Mutating a minibinder against a redoxin domain protein

The starting design was an 83-residue minibinder that laid two helices against a redoxin domain-containing protein from unclassified Methanomassiliicoccales.

Target sequence: MAEKVYGLNVGDKAPDFELPKEDNEPVRLSSFIGKRPVILAFYPSDFGMMCTVEIKGLKEYYPQLKDICTLLPISTNTTYSHGNWIIALDLPFSLLSDRDGKVSRMYDVMPDPNDIAYGYLEGGRSYRCVFILDLKGVIRYKWAPEDPSLEPDYDELVRVCTELMKER

Starting binder: GDFDEDEFDNTLLKILLIIAKFIEGLFDSADFEDNKDDIKEAVDNQLEEIEEILSSDGYTEKQKEQVKKIKSAFLKAKNKHFN

This is the structural model for those sequences.
Amino acid sequence: MAEKVYGLNVGDKAPDFELPKEDNEPVRLSSFIGKRPVILAFYPSDFGMMCTVEIKGLKEYYPQLKDICTLLPISTNTTYSHGNWIIALDLPFSLLSDRDGKVSRMYDVMPDPNDIAYGYLEGGRSYRCVFILDLKGVIRYKWAPEDPSLEPDYDELVRVCTELMKER
Amino acid sequence: GDFDEDEFDNTLLKILLIIAKFIEGLFDSADFEDNKDDIKEAVDNQLEEIEEILSSDGYTEKQKEQVKKIKSAFLKAKNKHFN
Repeated sequence: MAEKVYGLNVGDKAPDFELPKEDNEPVRLSSFIGKRPVILAFYPSDFGMMCTVEIKGLKEYYPQLKDICTLLPISTNTTYSHGNWIIALDLPFSLLSDRDGKVSRMYDVMPDPNDIAYGYLEGGRSYRCVFILDLKGVIRYKWAPEDPSLEPDYDELVRVCTELMKER
Repeated sequence: GDFDEDEFDNTLLKILLIIAKFIEGLFDSADFEDNKDDIKEAVDNQLEEIEEILSSDGYTEKQKEQVKKIKSAFLKAKNKHFN
């Protein structure tokens, strides 16, 4: 399957950012660099059908992930929306709010505003994309499907994080 | 309207129904008026996703009829709460 042309690439240094989680407390990416691999999971929208399939998959695998990586799902929804989605799905992890779409654009995962994929959110709707960062903050894994109905390979996410954790 | 999950024969359509019921519940929440714009964005995004399903070749006519019922419920709720 050919990769659609969006998103930063394997080998790129992940831009730093600070985003609020659902309780409005700030989360800074660089505070995790050097400690564990980081999964950045950009998704289009809370309550989206395929977004819900993906987030439930991440929830299912979280017992395997929680001790070997930091998982940071990101969308442009508000912290209010994230809080409600966490309650609705009983999520064991936080969701980060990129309300103005700035981080999604820094990671090159935001559609052109004139594209119908951009949607109705003020900051846009990102493409679905998963990055895994190593302990130096370098992208070592990228999943960016051309087909938006696909899910990432969760066993592969666990395997990659496990291998990168050994590089401590 | 109300939907019986057993009427849906596709996992994705069942998830769509669950999401629809949850978003519909947000309209009655104590926080609704303070968060009205955010809830409207969620509704509008769901309506767009529904239109993508209805326009695709990946679903049967029976499945699309189930989705149309969900669409009608979202539109009724949107019109009631957002004019």

The binder's first helix covered target Phe47, Met49 and Thr52 with hydrophobic side chains. Its second helix was more polar, with Glu41 and Glu48 forming salt bridges to target Arg99 and Arg125, respectively. All structures and effects described here came from computation, not experiment.

1. The binder variant with aspartate in place of Leu26, arginine in place of Glu41 and leucine in place of Asn45 was predicted to be strongly affinity-lowering. It could not be placed reliably. Leu26 had rested on target Asn84, Asn45 had hydrogen-bonded to target Ser45, and arginine at 41 would plausibly repel Glu41's partner, target Arg99.

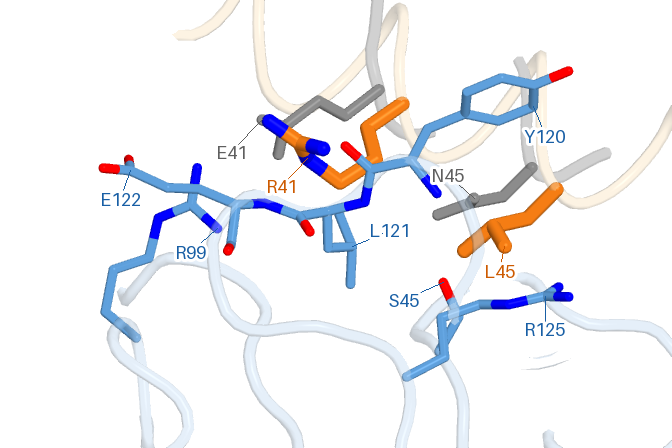
Arginine at 41 and leucine at 45 overlaid on the earlier pose near target Arg99 and Ser45, with old side chains gray, new ones orange and target residues blue. The close-ups each come from a single predicted structure, whose polar contacts are dashed; the text goes by what most predictions agree on, which may be fewer bonds.

2. With leucine in place of Ile23, serine in place of Leu26 and lysine in place of Glu41, the computed outcome was a large loss of binding. No dependable pose emerged. Charge reversal opposite target Arg99 was again a suspect, as was altered packing against target Phe47 and Asn84.

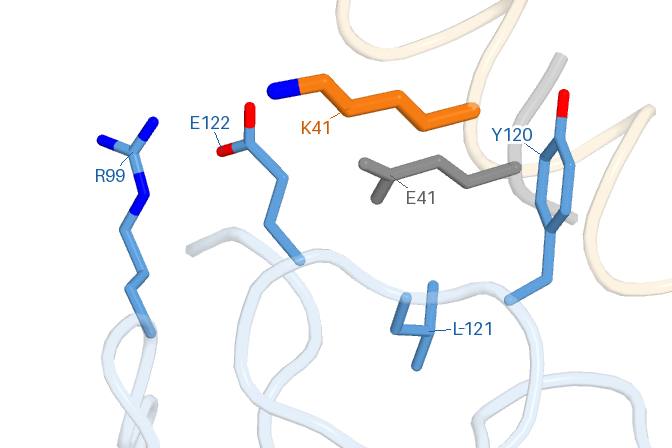
Lysine at binder position 41 near target Arg99 and Leu121.

3. Given tryptophan in place of Phe22, glutamate in place of Asp31, isoleucine in place of Gln46 and lysine in place of Glu49, the binder's predicted hold loosened sharply. Its placement became uncertain. Tryptophan may have been too bulky for Phe22's spot among target Phe47, Asn84 and Ala88, and lysine could not accept Glu49's hydrogen bond from the target Met49 backbone.

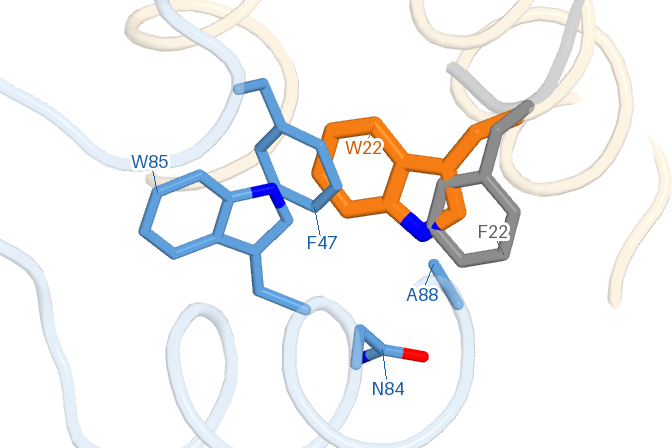
Tryptophan at binder position 22 overlaid on the earlier pose near target Phe47, Asn84 and Ala88.

4. Where lysine stood in place of Glu48, predicted affinity was roughly preserved. A salt bridge to target Arg125 gave way to two neighbouring positive charges, which suggested that this bridge had contributed little.

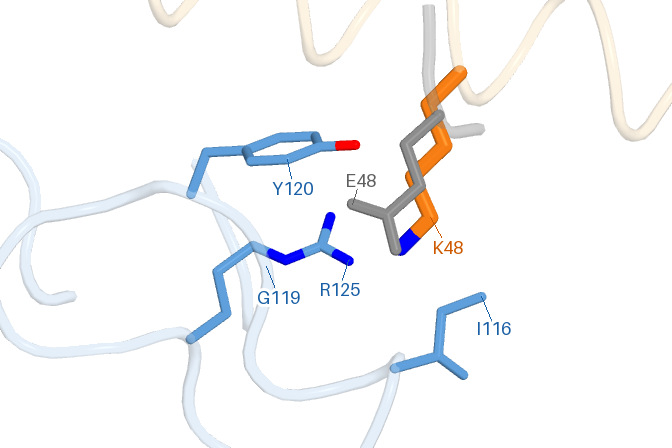
Lysine at binder position 48 near target Tyr120 and Arg125.

5. Putting leucine in place of Ile15, lysine in place of Phe22 and aspartate in place of Glu41 decreased the computed affinity. The pose was unresolved. Ile15 had touched target Met49 and Thr52, lysine removed the ring beside target Phe47, and the shorter aspartate may have struggled to reach target Arg99.

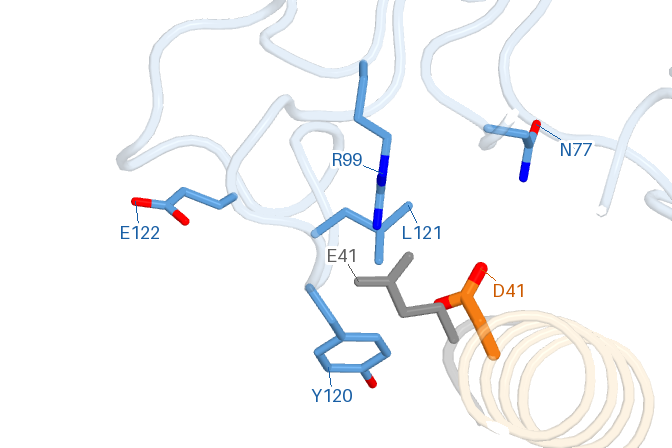
Aspartate at binder position 41 near target Arg99 and Leu121.

6. The variant with valine in place of Ile23, aspartate in place of Glu49, lysine in place of Glu52 and phenylalanine in place of Tyr59 was predicted to be about affinity-preserving. Valine still met target Phe47, and aspartate kept the hydrogen bond to the target Met49 backbone despite losing glutamate's packing. Positions 52 and 59 made no lasting contact.

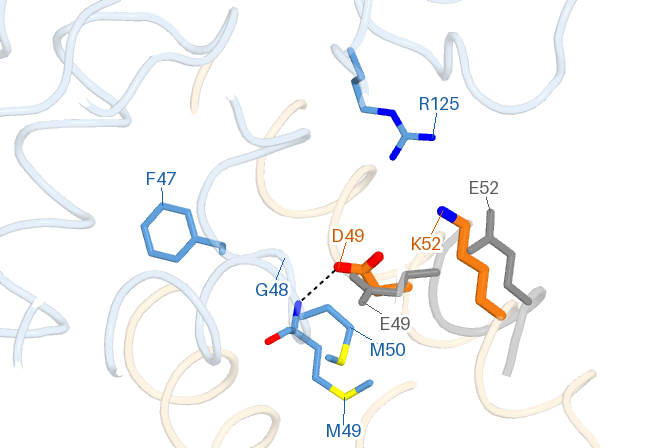
Aspartate at binder position 49 and lysine at 52, with target Gly48, Met49 and Arg125.

7. For aspartate in place of Asn45, the modelled outcome was a loss of binding. Asparagine had hydrogen-bonded to target Ser45, and the variant gave no trustworthy pose. An extra negative charge one helical turn from the binder's Glu41 and Glu48 may have overcrowded that face with acids.

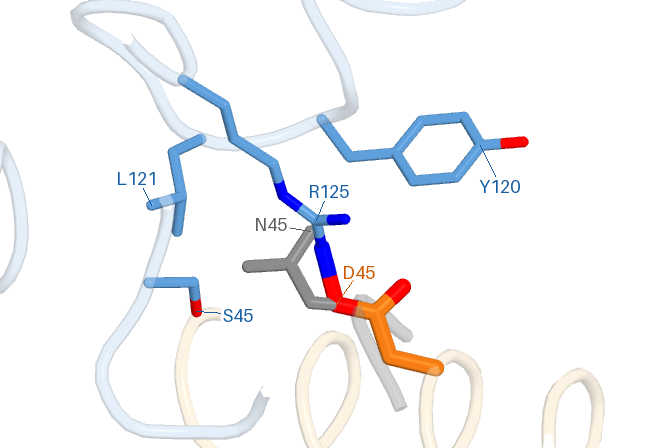
Aspartate at binder position 45 near target Ser45 and Arg125.

8. With tyrosine in place of Ile19, glutamate in place of Phe22 and aspartate in place of Asn45, the predicted hold loosened greatly. No clear binding mode remained. Besides repeating the previous mutation, this put a bulkier residue and a charge where hydrophobic side chains had met target Phe47, probably a poor fit.

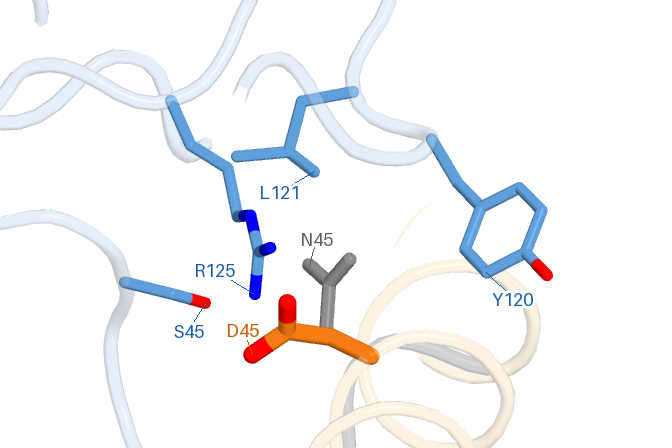
Aspartate at binder position 45 overlaid on the earlier pose near target Ser45 and Arg125.

9. Where the binder had lysine in place of Leu16, tyrosine in place of Phe22, methionine in place of Glu48 and glutamine in place of Glu52, predicted affinity climbed steeply. Tyrosine kept phenylalanine's packing and added hydrogen bonding to target Asn84, including its backbone. Met48 traded the salt bridge for nonpolar contact with target Tyr120 and Arg125, Lys16 still lay against target Met49, and Gln52 had no persistent partner. No single mutation could be credited, and all were carried forward as the current lead.

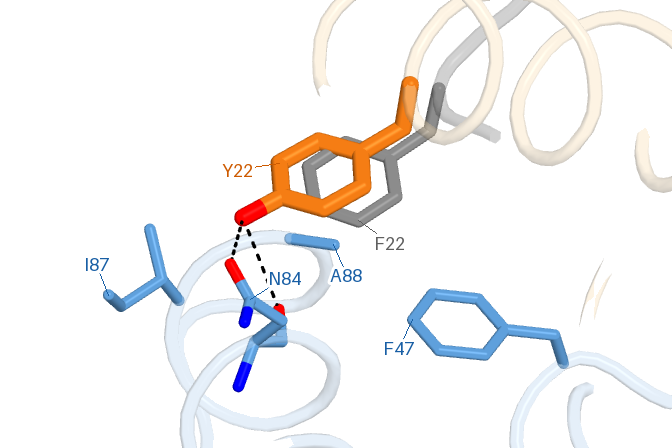
Tyrosine at binder position 22 among target Phe47, Asn84, Ile87 and Ala88.

10. Introducing alanine in place of both Leu13 and Ser29, leucine in place of Asp31 and phenylalanine in place of Glu49 greatly decreased predicted affinity. The complex could not be modelled with confidence. Positions 13 and 29 had made little or no contact, so the likelier causes were nonpolar residues replacing Asp31's hydrogen bond to target Tyr80 and Glu49's to the target Met49 backbone.

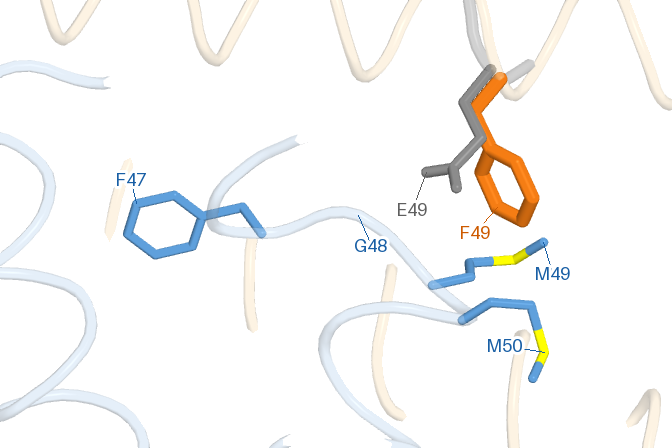
Phenylalanine at binder position 49 overlaid on the earlier pose near target Gly48 and Met49.

11. The variant with tyrosine in place of Ile19, aspartate in place of Asn45, glutamate in place of Met48 and alanine in place of Glu49 was computed to be strongly affinity-lowering. Its pose was unreliable. Alanine could not keep the hydrogen bond to target Met49, tyrosine may have crowded target Phe47, and acids again occupied both 45 and 48.

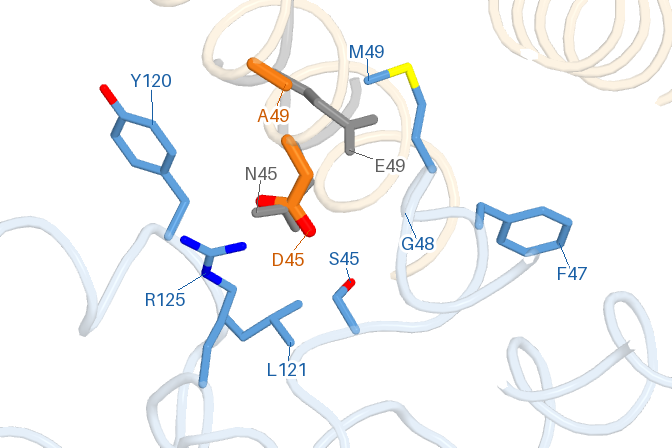
Aspartate at binder position 45 and alanine at 49 overlaid on the earlier pose near target Ser45, Met49 and Arg125.

12. For aspartate in place of Asn45, alone on the current lead, the predicted outcome was a gain in binding. Asparagine had only leaned on target Leu121, whereas aspartate hydrogen-bonded to target Ser45 and Tyr120 and formed a salt bridge with target Arg125, which the binder's Glu41 now reached too. The same mutation had hurt in trial 7, so the background mattered, perhaps because Glu48 no longer competed for that arginine. This became the current lead.

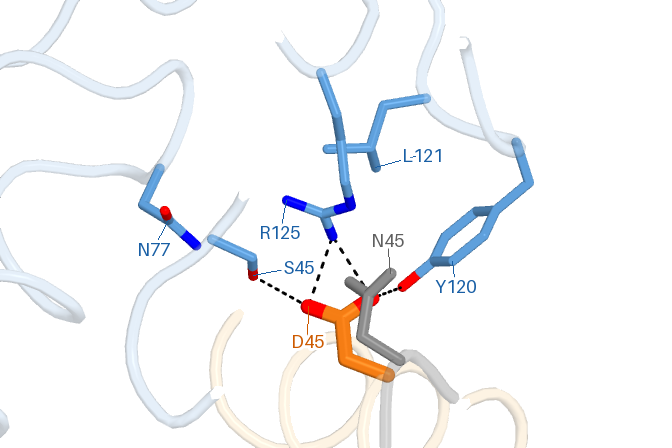
Aspartate at binder position 45 with target Ser45, Tyr120 and Arg125.

13. Once leucine stood in place of Ile23, lysine in place of Glu41 and arginine in place of Asp45, the modelled hold loosened drastically. No credible pose was found. Position 23 had sat on target Phe47, but the more obvious suspect was positive charge replacing the acids paired with target Arg99 and Arg125.

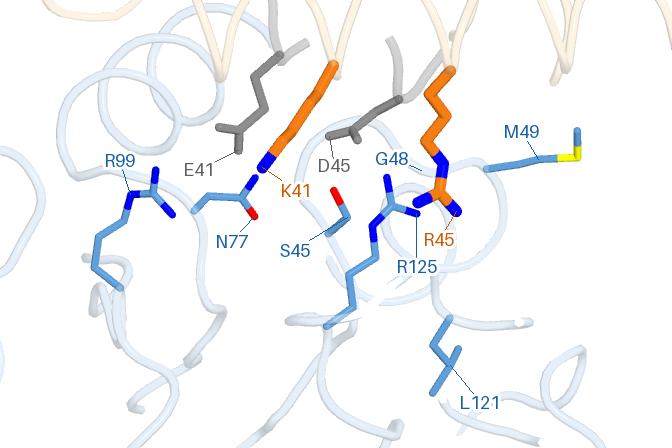
Lysine at binder position 41 and arginine at 45 near target Arg99 and Arg125.

14. Where the binder had serine in place of Ile19, histidine in place of Asn35 and leucine in place of Ala42, predicted affinity climbed. Leucine reached target Phe47, which alanine had not, while serine stayed against that ring but left target Thr52. His35 kept the contact with target Tyr80. The binder's Lys16 gained a hydrogen bond to the target Phe47 backbone, and its Asp38 lost one to target Thr78. Fuller enclosure of the ring may have explained the gain, and all three mutations joined the current lead.

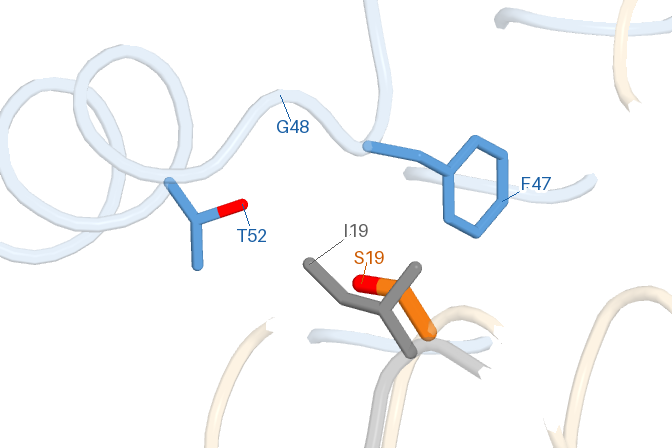
Serine at binder position 19 beside target Phe47, Gly48 and Thr52.

15. Placing glutamate in place of each of Asp38, Asp45 and Gln46, with lysine in place of Ile53, sharply decreased computed affinity. The contacts did not readily explain this: Glu38 hydrogen-bonded to target Thr78, Glu45 kept the bridge to target Arg125, and Lys53 still touched target Met49. Possible costs were new charges near target Asp46 and Met49, and the binder's Glu41 losing target Arg125.

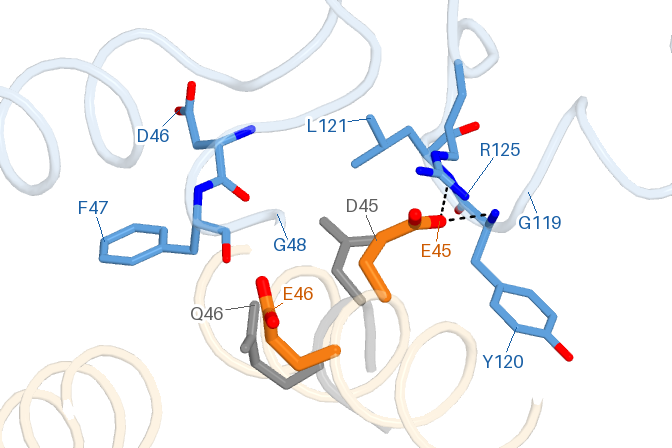
Glutamates at binder positions 45 and 46 near target Asp46, Tyr120 and Arg125.

16. The variant with histidine in place of Leu12, arginine in place of Ser19, leucine in place of Ile39 and tryptophan in place of Asp45 was predicted to be strongly affinity-lowering. His12 still met target Met49 and Met50, but tryptophan gave up the bridge to target Arg125, and Leu39 lost touch with target Tyr80. Arginine hydrogen-bonded to the backbone of target Phe47 and Gly48, apparently displacing the binder's Lys16.

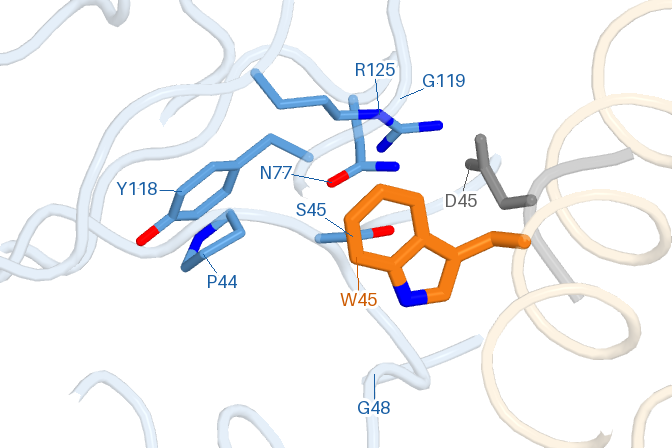
Tryptophan at binder position 45 near target Ser45 and Arg125.

17. With valine in place of Leu12, glutamate in place of Tyr22 and aspartate in place of Glu49, the computed outcome was a large loss of binding. Valine no longer reached target Met50, and Glu22 retained only target Ala88, losing target Phe47 and Asn84. Aspartate, tolerated in trial 6, this time abandoned target Met49 for target Arg125. The missing ring was a likely cause, though untested alone.

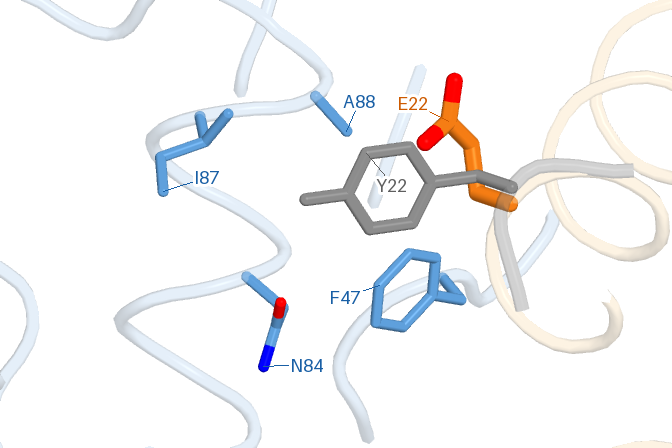
Glutamate at binder position 22 near target Phe47, Asn84 and Ala88.

The best design was that of trial 14, combining the mutations of trials 9, 12 and 14. It had a confidently modelled interface and was predicted to bind far better than the start.

Final binder: GDFDEDEFDNTLLKIKLISAKYIEGLFDSADFEDHKDDIKELVDDQLMEIEQILSSDGYTEKQKEQVKKIKSAFLKAKNKHFN

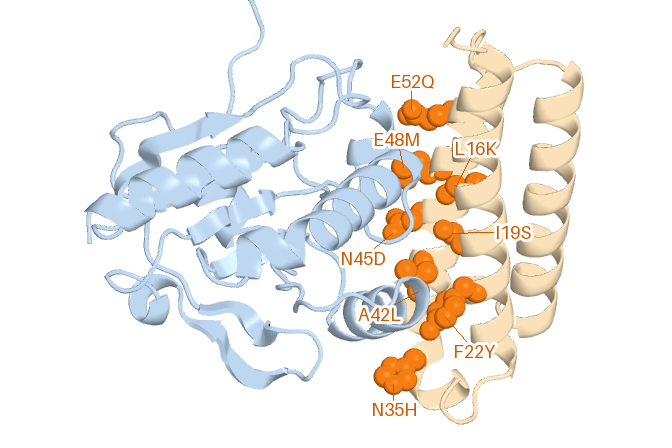
The final complex, with the target pale blue, the binder pale orange and side chains differing from the start as orange spheres.

The predictions favored surrounding target Phe47 with tyrosine at binder position 22, which also hydrogen-bonded to target Asn84, aliphatic residues at 23 and 42, and serine at 19. Around target Met49, they favored keeping the binder's Leu12, Lys16 and Ile53, with an acid at 49 to meet the backbone. Opposite target Arg99 and Arg125, they favored glutamate at 41 and aspartate at 45, the latter in a background with methionine at 48. Things to avoid, mostly inferred from combined mutations, were positive charge at 41 or 45, charge or tryptophan at 22, bulk at 19, losing the acid at 49, and acids at both 45 and 48.